Designing a nanobody against a PIN family toxin from Aetokthonos hydrillicola

The surface in question is a mostly helical patch, with adjoining loops, on the PIN family toxin component of an Aetokthonos hydrillicola toxin-antitoxin system. It mixes greasy side chains with small polar ones. The binder is a 116-residue nanobody. All structures here are computed, and all effects on binding are judged from those models, not measured.

Target sequence: MLRVVFDTNVLISRLLAPKESLPAQAVRLVMEGANADLFSEATFRELGDVLSRAKFDPYLSREKRLYFLSEIRALSEFVTIHRTLSVCRDPRDDKFLDLVVCGNADYLVTGDEDLLNLHPFEGVSILSPASFLARQ

Starting nanobody: QVQLVESGGGLVQPGGRLRLSCAASGFTEPIVYMQWYRQSPGTERELVAAIILIIDLKDYGDSVKGRFTISRDNAKTTVYLEMNSLKPEDTATYYCSASTRPPTYWGRGTQVTVSS

Residues are numbered sequentially along each chain, not by an antibody convention. Every mutation is in the nanobody, and each variant is compared with its parent, the best design up to that point. The first parent is the starting nanobody, which the models cannot place reliably on the target.

1. Is the Tyr33→Arg variant a stronger binder than the parent? No, it is predicted to be weaker. This CDR1 mutation trades an aromatic ring for a long, positively charged side chain. Neither design has a dependable placement, so no particular contact can be blamed.

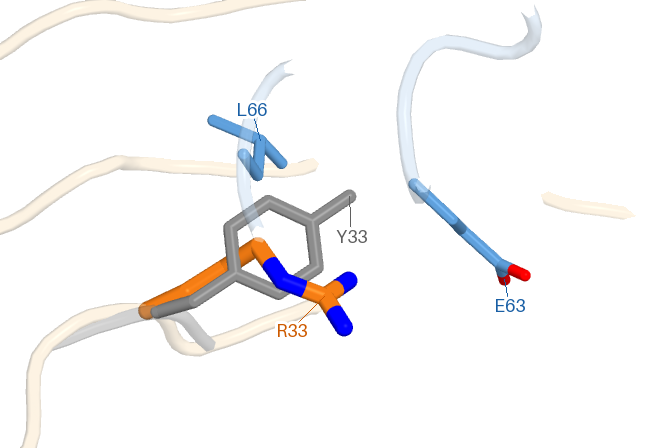
Tyr33→Arg with the parent laid onto the variant's pose, showing the old side chain in gray, the new one in orange and target Glu63 and Leu66 in blue. In every panel, a dashed line is a polar contact in that particular model; the text counts only contacts that most of the models share.

2. Is there any binding benefit from Ile55→Asn together with Asp59→Trp? None; the pair is a predicted liability. One CDR2 position turns polar while another swaps its charge for a bulky ring. The complex stays uncertain, and the two effects cannot be separated.

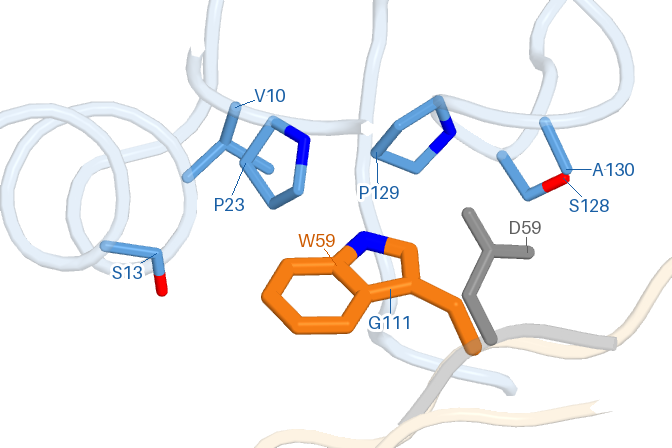
Asp59→Trp with target residues including Val10, Pro23, Ser128 and Ala130.

3. Do Ile55→Tyr and Leu57→Gln damage binding to the target? They do; modelled binding suffers. Two aliphatic CDR2 side chains give way to ones with polar tips. Losing greasy surface may matter, but there are no trustworthy contacts to confirm it or to single out either mutation.

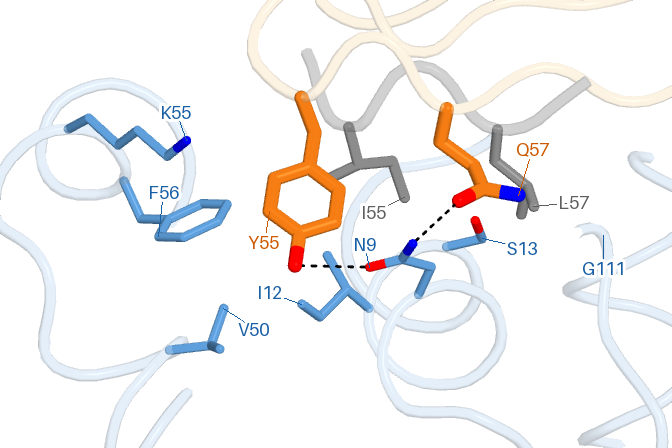
Ile55→Tyr and Leu57→Gln with target residues including Asn9, Ile12, Lys55 and Phe56.

4. Would Tyr33→Trp be a step backward for this binder? Yes, predicted binding worsens. Tryptophan is larger and lacks the hydroxyl, and the nanobody still finds no settled position. Aromatic character alone does not seem to be enough here.

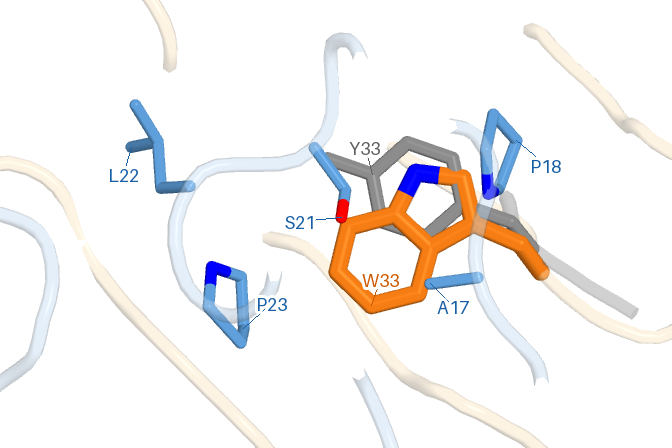
Tyr33→Trp with target Ala17, Pro18, Ser21, Leu22 and Pro23.

5. Does Tyr33→Ser make a stronger binder than the parent? No, a weaker one by prediction. Serine keeps a hydroxyl but has neither the ring nor the reach of tyrosine. With the placement unresolved, contacts offer no explanation.

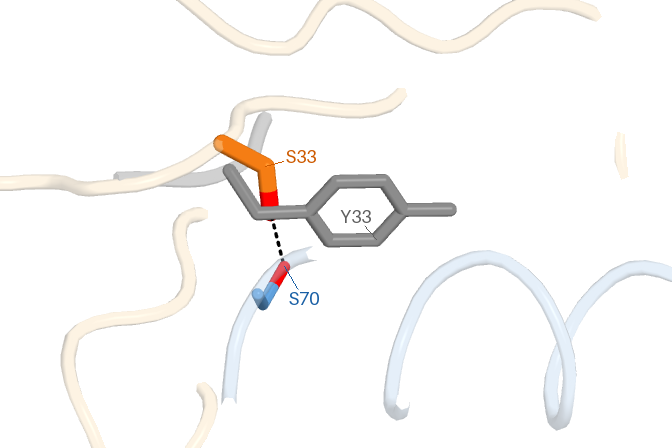
Tyr33→Ser with target Ser70, the parent laid onto the variant's pose.

6. Does Leu57→Met bring any binding benefit? No benefit and no harm are predicted. Methionine is a more flexible hydrophobic residue of similar size, which may be why CDR2 tolerates it. The complex remains uncertain, and leucine stays.

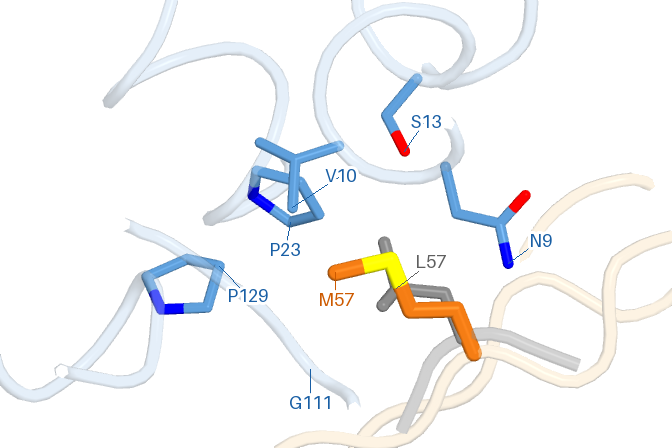
Leu57→Met with target residues including Asn9, Val10, Pro23 and Pro129.

7. Does Ser99→Gly damage binding? It does; computed binding declines. Removing the side chain could loosen CDR3, though that is only a guess without a reliable complex. The starting nanobody remains the parent.

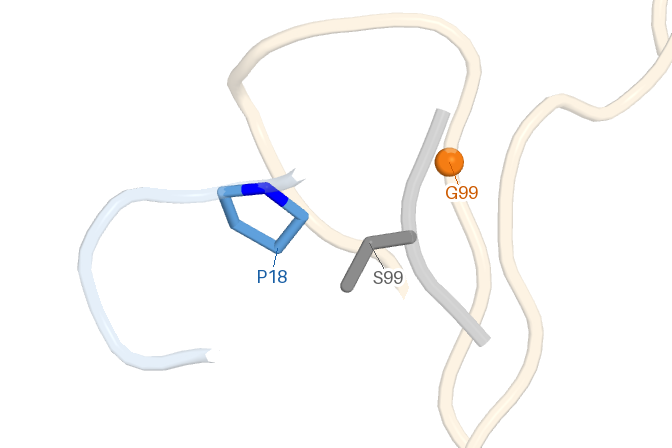
Ser99→Gly with target Pro18.

8. Would Val32→Ile be a step backward? No, it is a predicted step forward. The parent has no credible placement, whereas this variant settles with its CDR1 Ile32 against target Tyr59. Isoleucine keeps valine's branching and adds one carbon, plausibly enough to reach the aromatic ring. This variant becomes the parent.

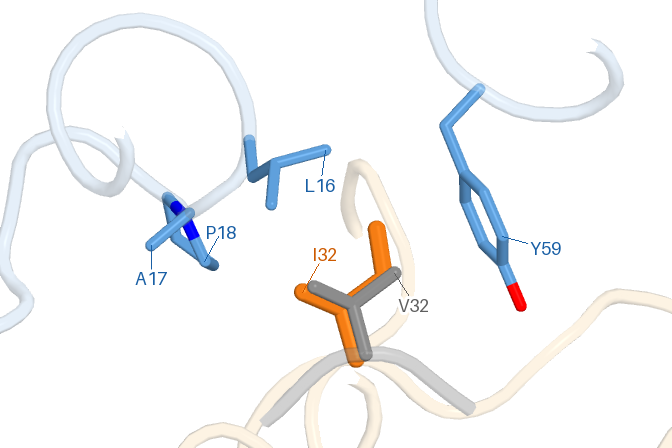
Val32→Ile with target Leu16, Ala17, Pro18 and Tyr59.

9. Is the Ile52→Val variant a stronger binder than the parent? Yes, it is modelled as stronger. In CDR2, Ile52 rests against target Ser13 and Ala17, while Val52 only grazes those residues and Pro23.

The gains lie elsewhere. Binder Ile32 meets target Ala17, binder Tyr33 hydrogen-bonds to the backbone of target Leu22, and binder Asp59 lies against that same leucine. In exchange, the backbone of binder Ile54 loses its hydrogen bond to target Lys55, and binder Ile55 leaves target Leu16. The smaller side chain may let the nanobody reseat itself more favorably. Val52 is carried forward.

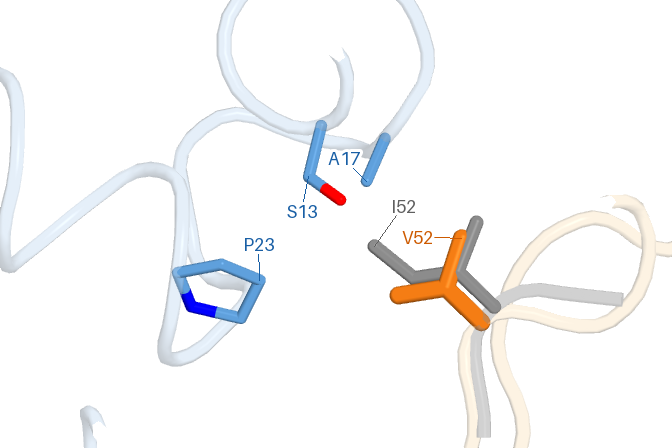
Ile52→Val with target Ser13, Ala17 and Pro23.

10. Is there any binding benefit from Ser99→Thr? None; it is a large predicted liability. Ser99 in CDR3 just brushes target Pro18. Threonine presses against that proline, but binder Ile32 loses target Ala17. The extra methyl group may nudge CDR1 out of place, so a fuller contact at one position need not improve the whole.

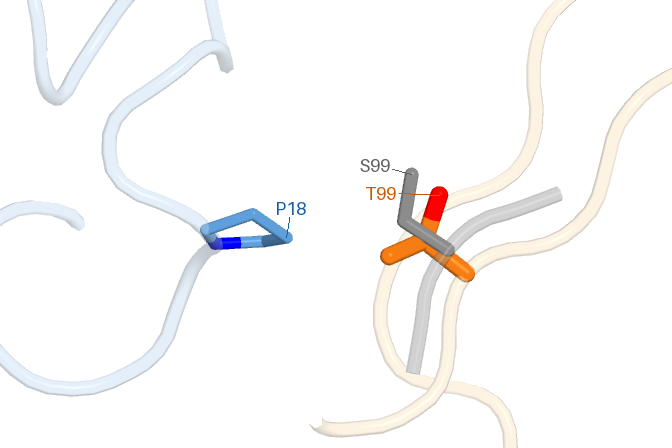
Ser99→Thr with target Pro18.

11. Does Ile32→Tyr damage binding to the target? It does; predicted binding suffers badly. Ile32 sits against target Ala17, whereas the tyrosine lies against Leu16 and Tyr59 instead. Binder Ile55 also picks up target Ile12. These new contacts do not account for the decline, but together with the valine result they suggest a space suited to a medium aliphatic side chain.

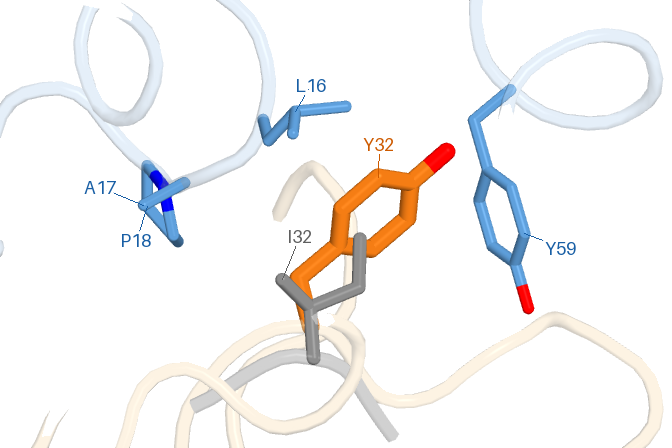
Ile32→Tyr with target Leu16, Ala17, Pro18 and Tyr59.

12. Would Tyr33→Ser be a step backward in the present parent? Yes, modelled binding worsens sharply. Tyr33 lies against target Pro18 and Ser21 and hydrogen-bonds to the backbone of Leu22. With serine, the nanobody no longer has a reliable placement at all. A ring suits the flat face of a proline, and serine is probably too short to supply either that packing or the bond.

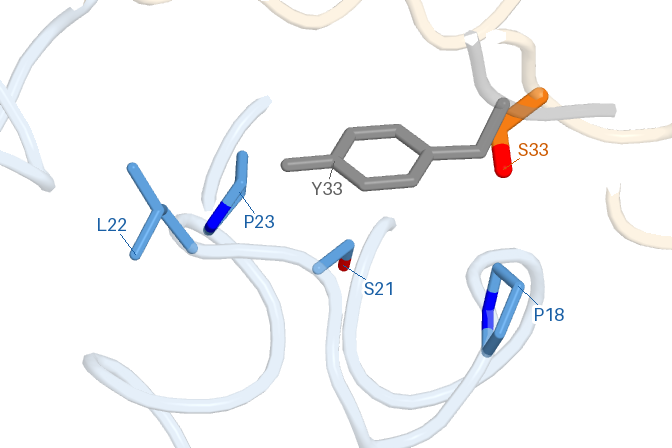
Tyr33→Ser with target Pro18, Ser21, Leu22 and Pro23.

13. Is the variant with Ile31→Pro and Ile55→Val a stronger binder than the parent? Yes, it is predicted to be much stronger. Position 31 in CDR1 makes no consistent target contact with either residue. In CDR2, Val55 keeps the isoleucine's contacts with target Asn9 and Phe56 and adds Ile12.

Nearby, binder Val52 settles against target Ser13, and binder Ile54 meets target Leu16 and regains its backbone hydrogen bond to Lys55. Binder Pro30 leaves target Tyr59, and framework Lys65 loses a hydrogen bond to target Ser128. Valine may let CDR2 sit closer and proline may stiffen CDR1, but this comparison cannot divide the credit. Both mutations pass into the new parent.

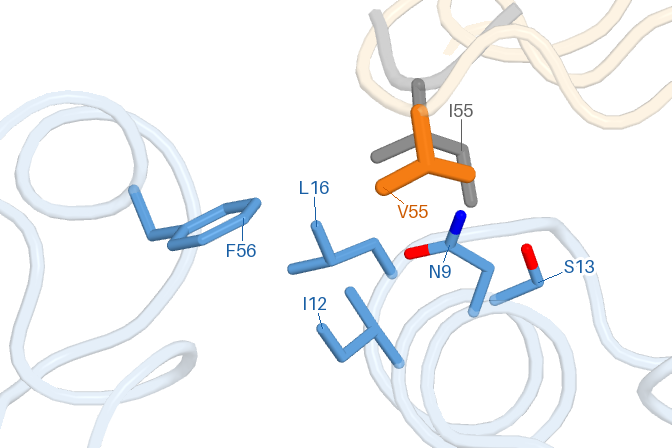
Ile55→Val with target Asn9, Ile12, Ser13, Leu16 and Phe56.

14. Do Leu57→Tyr and Arg101→Lys bring any binding benefit? None; together they are a severe predicted liability. Leu57 in CDR2 lies against target Asn9 and Val10, while the tyrosine keeps Val10 and shifts to Pro23 and Pro129. In CDR3, Arg101 skims target Leu15 and Leu16, but lysine makes no lasting contact.

Binder Tyr33 gains target Ala17, and hydrogen bonds form from the binder's Asp56 backbone to target Asn9 and from binder Lys65 to target Ser128. However, binder Ile32 and Val52 both lose Ala17, and Val52 also loses Ser13. That lost packing may outweigh the new bonds, though neither mutation can be blamed alone.

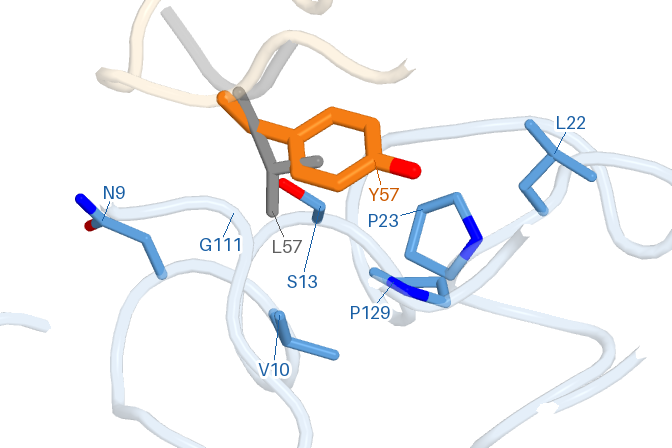
Leu57→Tyr with target residues including Asn9, Val10, Pro23 and Pro129.

15. Does Arg101→Met damage binding? It does; computed binding falls. The arginine's light touch on target Leu15 and Leu16 disappears, even though methionine might seem a good partner for leucines. Lysine also loses that touch, so arginine's longer reach may matter, but such faint contacts explain little.

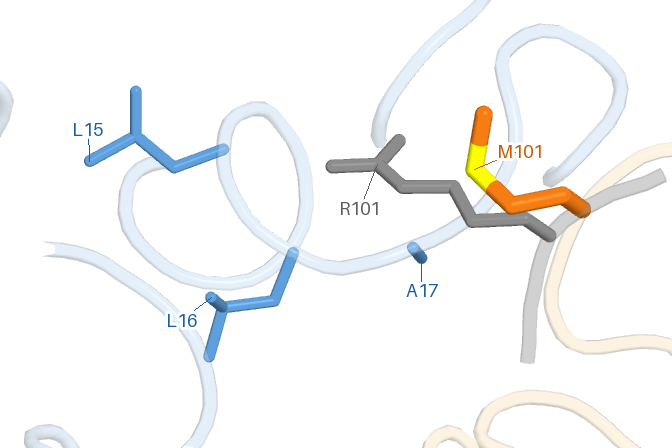
Arg101→Met with target Leu15, Leu16 and Ala17.

16. Would Leu57→Tyr on its own be a step backward? Yes, predicted binding worsens. The ring again gives up target Asn9 and keeps Val10, now also reaching Pro23, Gly111 and Pro129. As before, binder Tyr33 gains target Ala17 and the binder's Asp56 backbone bonds to Asn9, while binder Ile32 and Val52 lose Ala17.

The bulky ring seems to shift the nanobody off its close fit, whereas leucine-sized methionine was tolerated in the starting design. The drop is smaller than in variant 14, suggesting that Lys101 adds harm there.

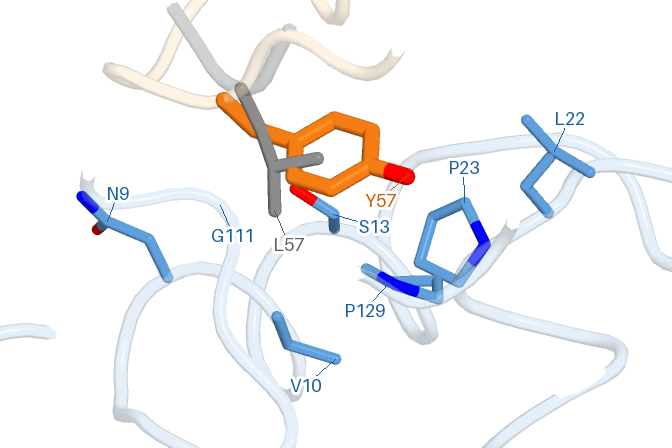
Leu57→Tyr with target residues including Val10, Pro23, Gly111 and Pro129.

17. Does Tyr33→Arg make the present parent a stronger binder? No, it is predicted to be far weaker. Tyrosine contacts target Pro18 and Ser21 and bonds to the Leu22 backbone, but with arginine the complex becomes uncertain. Arginine has length and can donate hydrogen bonds, yet a flexible, charged chain is probably a poor substitute for a rigid ring on this stretch.

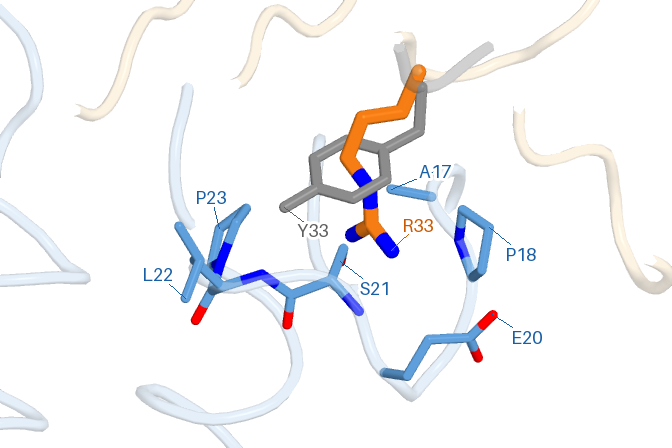
Tyr33→Arg laid onto the parent's pose, with target residues including Pro18, Glu20, Ser21 and Leu22.

18. Is there any binding benefit from Val55→Ile? None; the reversion is a predicted liability. Isoleucine keeps target Asn9 and Phe56 but loses Ile12. Binder Val52 also comes away from target Ser13, and the backbone bond from binder Ile54 to target Lys55 breaks. Because Pro31 is still present, this isolates a real contribution from Val55 in the models, probably because one extra carbon props CDR2 away from the surface.

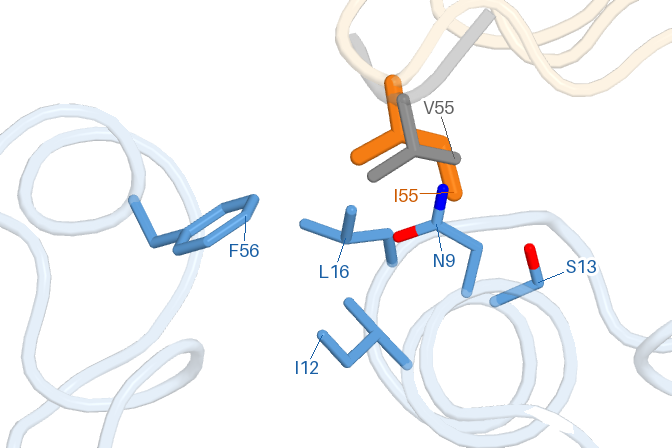
Val55→Ile with target Asn9, Ile12, Ser13, Leu16 and Phe56.

The best design overall is variant 13, carrying Ile31→Pro, Val32→Ile, Ile52→Val and Ile55→Val. It is predicted to bind far better than the starting nanobody, and its interface is modelled with confidence.

Final nanobody: QVQLVESGGGLVQPGGRLRLSCAASGFTEPPIYMQWYRQSPGTERELVAAIVLIVDLKDYGDSVKGRFTISRDNAKTTVYLEMNSLKPEDTATYYCSASTRPPTYWGRGTQVTVSS

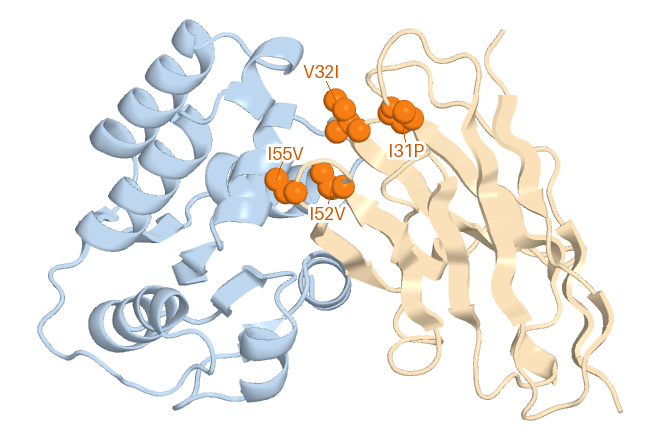
The whole final complex, with the target in pale blue, the nanobody in pale orange and the side chains that differ from the start as orange spheres.

For this target, the predictions favor closely sized hydrophobic side chains in CDR1 and CDR2. Binder position 32 does best as isoleucine, against target Leu16, Ala17 and Tyr59. Position 33 favors tyrosine, which covers target Pro18 and Ser21 and bonds to the Leu22 backbone. Valine suits position 52, over target Ser13 and Ala17, and position 55, against target Asn9, Ile12 and Phe56. Position 57 favors a leucine-sized residue beside target Asn9 and Val10.

Other modelled contacts are worth keeping, although no single mutation tests them. Binder Ile54 lies against target Leu16, Phe56 and Tyr59, with its backbone bonded to Lys55. Binder Asp59 touches target Leu22 and Ala130 and hydrogen-bonds to Ser128 and the Ala130 backbone. From the framework, Leu47 meets target Leu22 and Lys65 bonds to target Ser131.

The predictions argue against tyrosine at binder positions 32 and 57, isoleucine at 52 and 55, and the tested replacements for Tyr33, Ser99 and Arg101. Above all, they favor preserving the snug fit around target Ser13 and Ala17 over adding bulk to reach more of the surface.